# Designing a minibinder against a GYD family protein

Target, a GYD family protein from Euryarchaeota: MTLYIVLGKLTDIAIAKMKEAKKRDDTAQQIIQSAGGNLISLYYTLGRYDFVAIVELPSPEALANVIINISQWGTLSTESMTAILPEQMYKMAQ

Starting binder: SERARFERNKREMAEALRRLGRRDPKLARAVIAALRKKIEAAPDDVTFAIGIIVEQDEFGNTRHRSKPFPAKYKAELFAMLDELEAQ

Co-folded model of the target and the binder:
């Protein structure tokens, strides 16, 4: 399992349909689970990005699959980062 | 036009997949397989969005952008994917 931080921007279409956001996000959670992962946290944000998600997935292939299947609401852009727990970082510094 | 947008989006997806294939052939094959499944599942009478990996760095960080594709052009998308896999 690898932890990913995902920053994203919603399309104008997705923003116009914010009344459907919960259903969209529940569907995204199901897609992540079907890929063998877990949605750990999701926050909507103000500023440069519209949301941040923390997801746990078994491989980069699984992450790619999730991104492909979540993109059903129009143009979406995301940036993903592999996350390292602080404890892992401390061990590497020894 | 719809046709011009489709041709542009298809070209951009093909270029992104070629770049991915040069850096990580295993991941590129997995992405193409996932794309085929999504395209096959799409209803024929809608426009659907496909996420593509635009770039990936040495740490596995990815940036992706989804693009709209009218489902009536599915056959051309499959042909493009077949071409990429033959390379």
């Amino acid at each position: 399992m690898t932890l990913y931080i995902v920053l994203g921007k919603l399309t104008d279409i997705a923003i116009a349909k914010m009344k459907e956001a919960k259903k969209r996000d529940d569907t995204a959670q199901q897609i992540i689970q079907s890929a063998g992962g877990n949605l750990i946290s999701l926050y909507y944000t103000l500023g440069r990005y519209d949301f941040v998600a923390i997801v746990e997935l078994p491989s980069p292939e699984a992450l790619a699959n999730v991104i492909i299947n979540i993109s059903q609401w129009g143009t979406l852009s995301t940036e993903s980062m592999t996350a390292i727990l602080p404890e892992q970082m401390y061990k590497m510094a020894q | 036009s719809e046709r011009a947008r489709f041709e542009r989006n298809k070209r951009e997806m093909a270029e992104a997949l070629r770049r991915l294939g040069r850096r990580d052939p295993k991941l590129a094959r997995a992405v193409i397989a996932a794309l085929r499944k999504k395209i096959e599942a799409a209803p024929d009478d809608v426009t659907f969005a496909i996420g593509i990996i635009v770039e990936q760095d040495e740490f596995g960080n990815t940036r992706h952008r989804s693009k709209p594709f009218p489902a009536k052009y599915k056959a051309e998308l499959f042909a493009m994917l077949d071409e990429l896999e033959a390379q």

All structures and outcomes here are computed rather than measured, with each effect drawn from comparing predicted interfaces.

## The second helix and nearby strands

In round 1, Leu27Ile is predicted to strongly disfavor complex formation relative to the starting design, our first baseline. Leu27, in the binder's second helix, rests against target Pro60 and Glu61, whereas the isoleucine variant cannot be placed reliably on the target. Isoleucine branches closer to the backbone, so shape may matter here as well as hydrophobicity. Leucine stays.

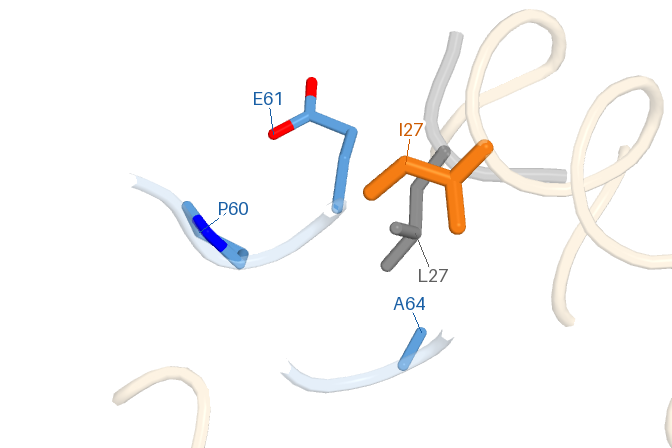
Leu27Ile near target Pro60, Glu61 and Ala64, with the old side chain gray, the new one orange and target residues blue. Here and below, any dashes link polar atoms that lie close in one sampled model; the description keeps to bonds found in a majority of the models.

Round 2 tests Ala30His, and predicted affinity improves. In the same helix, binder Ala30 merely touches target Glu61. Histidine keeps that contact and adds hydrogen bonds to the Glu61 backbone and to target Asn65, while binder Ile53 gains contact with target Ile67. The ring probably reaches polar partners that a methyl group cannot use. This becomes the baseline.

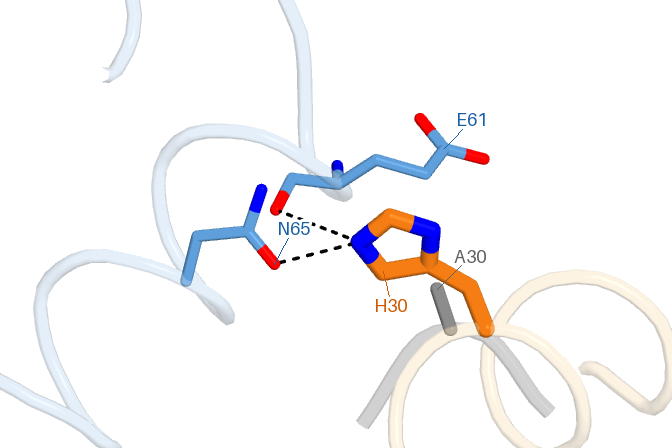
Ala30His with target Glu61 and Asn65.

For Lys38Arg + Pro68Arg, round 3, the computed effect on binding is favorable. Binder Lys38, in the second helix, touches target Ile68 and hydrogen-bonds to its backbone; arginine gives up that bond but lies against both Ile68 and Asn69. Binder position 68, in the second strand, has no lasting target contact with either residue. Along that strand, Arg65 gains contact with target Ser77, while His64 and Ser66 each lose a hydrogen bond. Arginine's broader reach may help, but the substitutions cannot be credited separately. Both are carried forward.

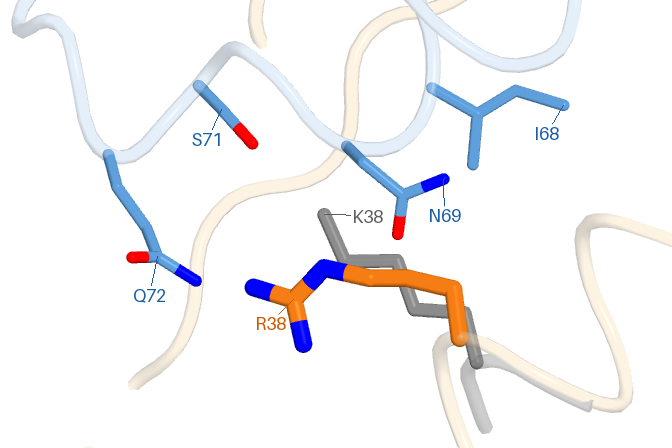
Lys38Arg with target Ile68, Asn69, Ser71 and Gln72.

In round 4, His30Lys + Ile50Ala is predicted to weaken binding greatly. The pair removes the binder's hydrogen-bonding histidine and shortens Ile50, a first-strand residue that only grazes target Ile68 and Ser71. No dependable binding arrangement emerges, and either change could be responsible. The baseline stands.

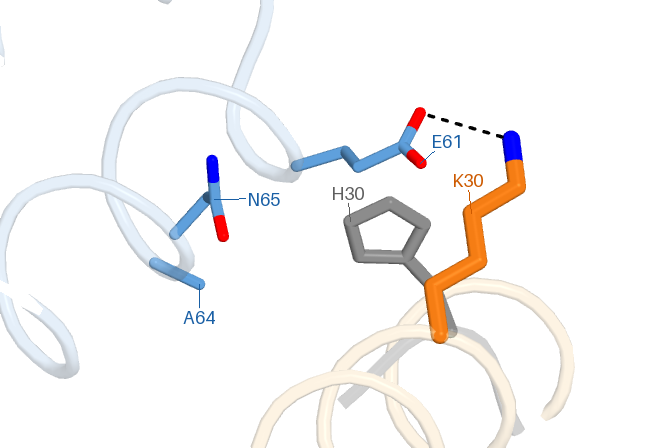
His30Lys with target Glu61, Ala64 and Asn65.

Carrying Leu27Lys + Ile50Thr in round 5, the modelled complex appears far less stable than the baseline. Two hydrophobic binder residues turn polar, and the docking becomes uncertain. Lysine may suit the surface of target Pro60 poorly despite the acidic Glu61 next door, although threonine could also disturb the binder's first strand. Neither is kept.

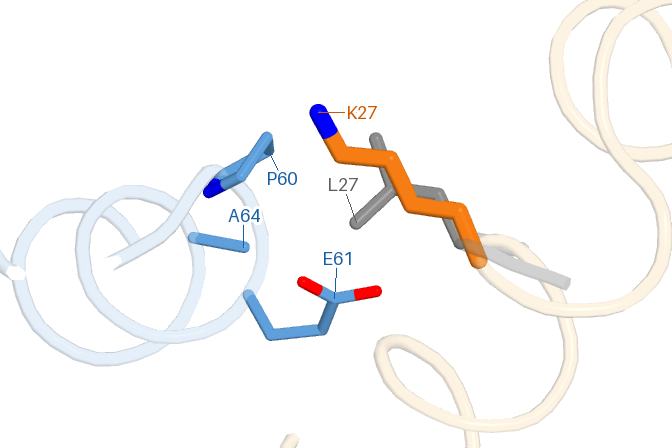
Leu27Lys, overlaid on the earlier design's pose, with target Pro60, Glu61 and Ala64.

The round 6 variant, His30Ala + Arg65Ile, is predicted to be a much poorer binder. Alanine still touches target Glu61 but loses both of histidine's hydrogen bonds. In the binder's second strand, isoleucine touches target Ser77 just as arginine does. Undoing round 2 plausibly explains part of the loss, though Ile65 may contribute. The baseline is unchanged.

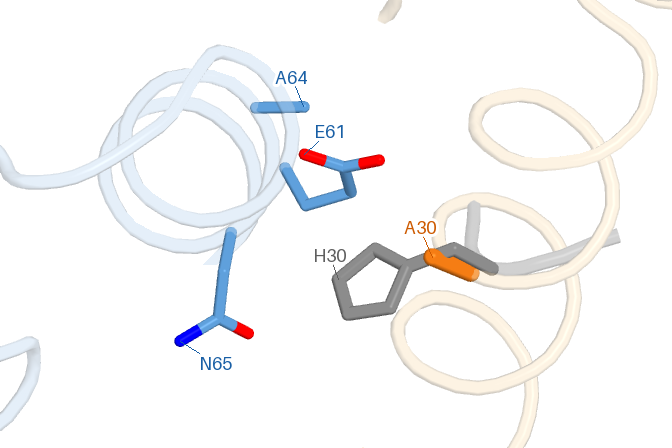
His30Ala with target Glu61, Ala64 and Asn65.

## The paired strand and its surroundings

In round 7, Thr62His + His64Thr is predicted to favor complex formation over the baseline. Both positions lie in the binder's second strand, which pairs backbone to backbone with a target strand. Like threonine, His62 hydrogen-bonds to target Ser80, but it also nestles against Tyr4, Leu63 and Ser80 itself. Thr64 retains the hydrogen bonds to target Thr78 and the contact with Ile67, while giving up packing against Thr78 and Glu79.

Elsewhere, binder Arg38 loses contact with target Asn69, and binder Ile53 with target Ala64. The swap seems to move the ring to where it fits better while preserving the strand pairing. The two substitutions enter the baseline together.

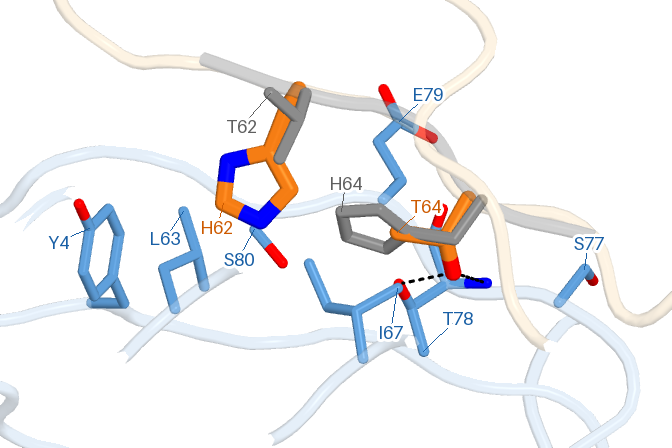
Thr62His + His64Thr with target Tyr4, Leu63, Ile67 and the stretch from Ser77 to Ser80.

Round 8 tests Phe59Tyr + Thr64His, and predicted affinity falls. Binder loop residue 59 keeps its backbone hydrogen bond to target Thr82. His64 touches more than threonine does, adding target Leu76, Ser77 and Thr78 and a hydrogen bond to Ser71. However, binder Ser66 loses its backbone pairing with target Leu76, despite forming other hydrogen bonds, and binder Arg38 loses its bond to target Gln72. The larger ring may win local contacts at its neighbors' expense. The pair is dropped.

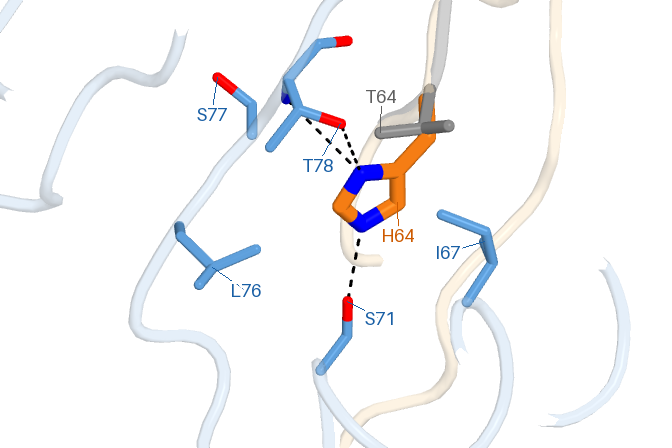
Thr64His with target Ile67, Ser71, Leu76, Ser77 and Thr78.

For Arg38Leu + Asn61Lys, round 9, the computed effect on binding is strongly unfavorable. In the baseline, binder Arg38 lies against target Ile68 and Gln72 and hydrogen-bonds to the latter. Binder Asn61, in the second strand, touches target Met81 and bonds to the Thr82 backbone. With both replaced, no trustworthy complex is obtained, perhaps because polar anchors on helix and strand are disturbed at once. Both baseline residues stay.

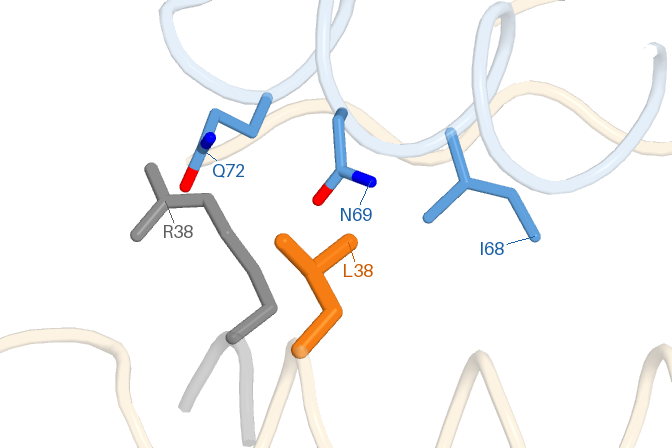
Arg38Leu with target Ile68, Asn69 and Gln72.

## The third helix and the loop

In round 10, Phe78Tyr is predicted to preserve binding. This position in the binder's third helix makes no persistent target contact with either ring, so the added hydroxyl has no evident partner across the interface. New contacts from binder Arg38 to target Asn69 and from binder Ile53 to target Leu63 bring no clear benefit. The baseline keeps phenylalanine.

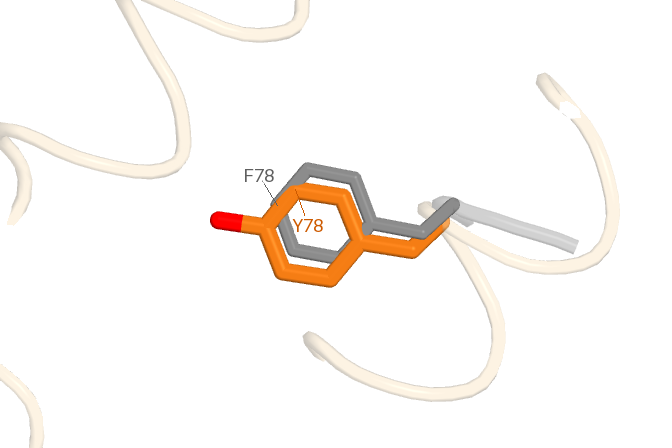
Phe78Tyr, with no target residue near enough to be drawn.

Carrying Phe59Tyr + Phe78Tyr in round 11, the modelled complex appears about as stable as the baseline. Binder residue 78 remains out of contact, and residue 59 bonds to target Thr82 through its backbone, which both aromatic residues can do. This tolerance points to Thr64His as the likelier cause of the loss in round 8. Neither tyrosine is adopted.

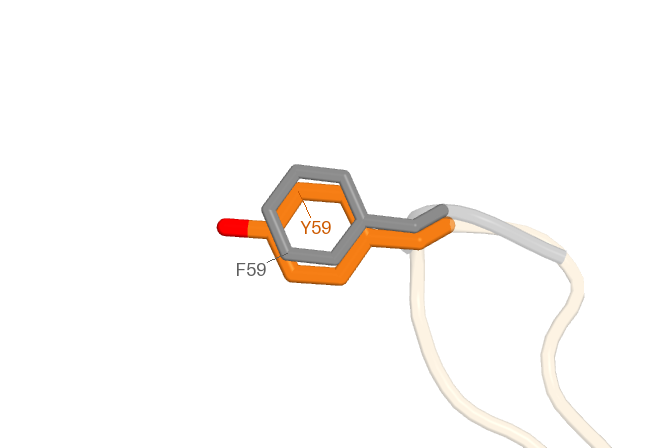
Phe59Tyr, with no target residue close enough to appear.

## The helix and strand contact faces

The round 12 variant, His30Lys, is predicted to be a far weaker binder. Lysine forms a salt bridge with target Glu61 but loses the hydrogen bonds to that residue's backbone and to Asn65, and the binder shifts. Binder Leu27 leaves target Pro60, and binder Leu35 and Arg38 leave target Ile68. New contacts, including binder Val31 with target Ile68 and binder Arg38 with target Trp73, evidently do not compensate. An attractive charge pair can accompany a poorer overall fit, and His30 stays.

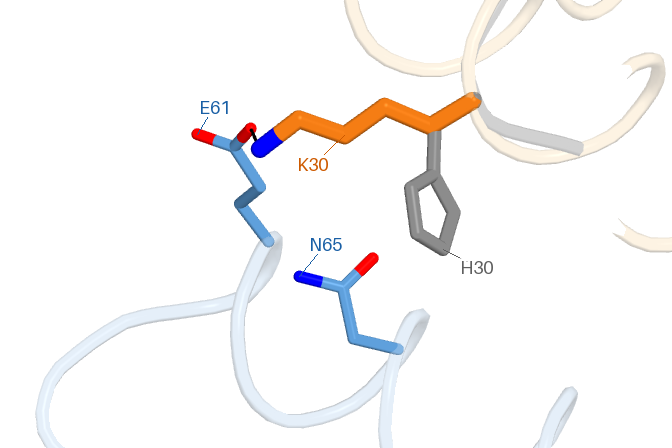
His30Lys with target Glu61 and Asn65, the old binder being overlaid on the new pose.

In round 13, Leu27Phe + Thr64Phe is predicted to strongly disfavor complex formation. Both rings keep their predecessors' packing partners and add target Ala64. Yet Phe64, lacking a hydroxyl, retains only the backbone pairing among its hydrogen bonds to target Thr78. Binder Gly51 also loses its backbone bond to target Ile68, Ile53 its contact with target Ile67, and Arg38 its bond to target Gln72. The extra bulk may wedge the surfaces apart, though neither ring is tested alone. The baseline holds.

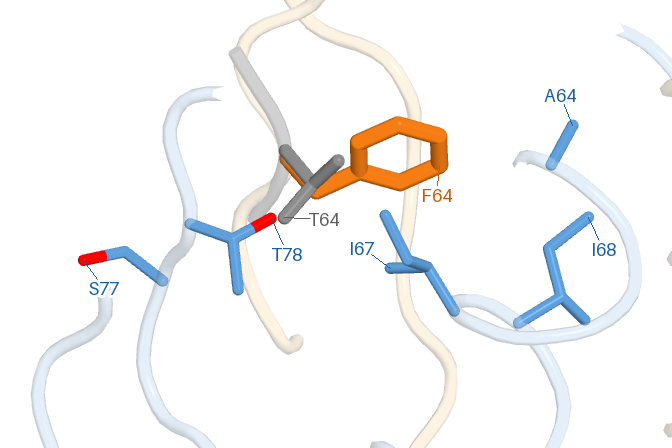
Thr64Phe with target Ala64, Ile67, Ile68, Ser77 and Thr78.

Round 14 tests Arg38Leu + Arg63Lys, and predicted affinity drops sharply. Leucine still touches target Ile68 and Gln72, but its side chain cannot hydrogen-bond. Lys63, in the binder's second strand, stays beside target Glu79 without arginine's salt bridge. Binder Gly51 loses its backbone bond, and binder His62 its contact with target Tyr4. Keeping the packing and the positive charge seems insufficient when specific polar bonds disappear. Both arginines remain.

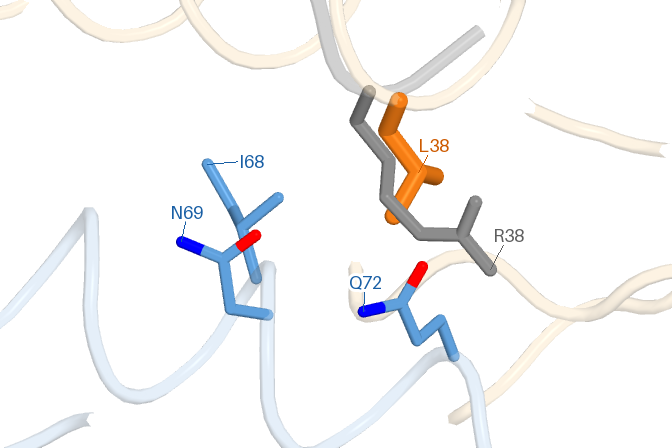
Arg38Leu beside target Ile68, Asn69 and Gln72.

For Leu35Met, round 15, the computed effect on binding is negligible. Both side chains extend from the binder's second helix to target Ile68, suggesting that either hydrophobic shape serves. Added contacts from binder Arg38 to target Asn69 and from binder Ile50 to target Ile68 make no clear difference. Leucine is retained.

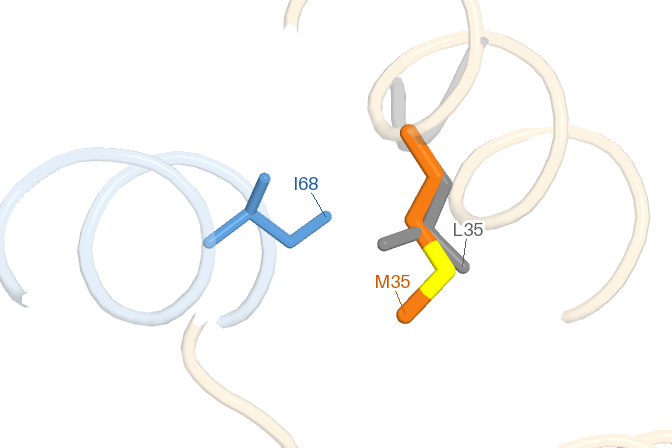
Leu35Met with target Ile68.

In round 16, Leu27Arg + Arg65Lys is predicted to weaken binding severely. The binder residues that meet target Pro60, Glu61 and Ser77 are replaced, and the variant finds no convincing position on the target. Given rounds 1, 5 and 13, losing leucine's particular fit is the likelier cause, although Lys65 is not isolated. The baseline is unchanged.

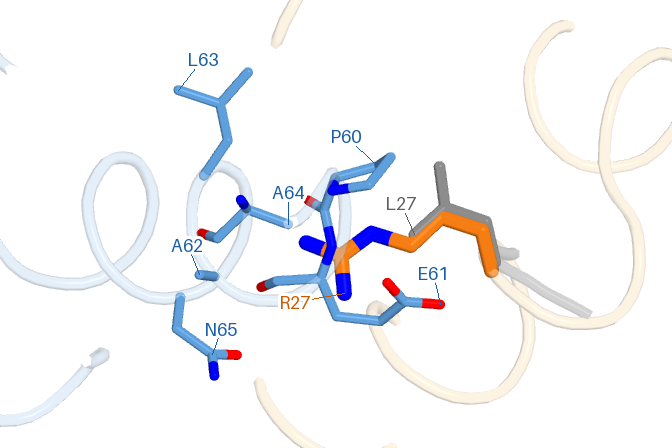
Leu27Arg, overlaid on the earlier design's pose, with target residues Pro60 through Asn65.

Carrying Phe59Glu + His62Gln in round 17, the modelled complex appears far less stable than the baseline. Binder Glu59 only brushes target Thr82, without the backbone hydrogen bond. Binder Gln62 keeps the strand pairing and touches target Leu63, but no longer packs against Tyr4 or Ser80. The salt bridge from binder Arg63 to target Glu79 also disappears. Removing both rings may loosen this end of the strand, and neither substitution is kept.

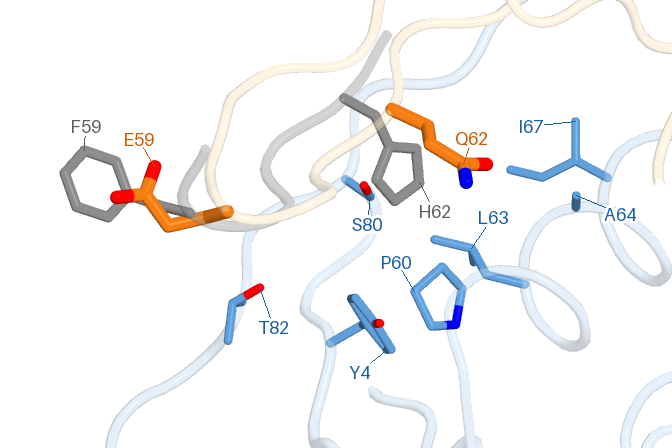
Phe59Glu + His62Gln with target Tyr4, Leu63, Ser80 and Thr82 among the residues shown.

## The whole interface

The best design is the round 7 baseline, which carries Ala30His + Lys38Arg + Thr62His + His64Thr + Pro68Arg. It is predicted to bind far better than the starting design, with a confidently modelled interface.

Final binder: SERARFERNKREMAEALRRLGRRDPKLARHVIAALRKRIEAAPDDVTFAIGIIVEQDEFGNHRTRSKRFPAKYKAELFAMLDELEAQ

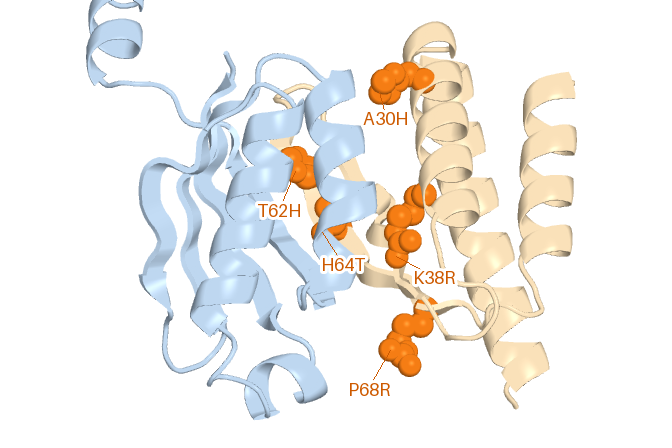
The final complex, with the target pale blue, the binder pale orange and side chains that differ from the start as orange spheres.

Along the target's helix, the predictions favor binder Leu27 against Pro60 and Glu61, histidine at 30 bonding to Asn65 and the Glu61 backbone, and leucine or methionine at 35 against Ile68. Arginine at 38 offers both packing and a hydrogen bond to target Gln72. The binder's first strand supports this face, with Gly51 bonding to the backbone of target Ile68 and Ile53 touching target Ile67.

Along the target's strand, they favor backbone pairing from binder positions 62, 64 and 66 to Ser80, Thr78 and Leu76. The preferred combination is a histidine ring at 62, reaching target Tyr4 and Leu63, and a small hydroxyl-bearing threonine at 64. Binder Arg63 supplies the salt bridge to target Glu79, Asn61 bonds to the target Thr82 backbone, and either phenylalanine or tyrosine serves at 59.

The predictions argue against isoleucine at binder position 27 and lysine at 30, each tested alone. Less certainly, since these come in pairs, they discourage charged or aromatic residues at 27, leucine at 38, large rings at 64, and removing the rings at 59 and 62. Above all, they disfavor extra local contacts that come at the cost of the backbone pairing or the seating of the helix.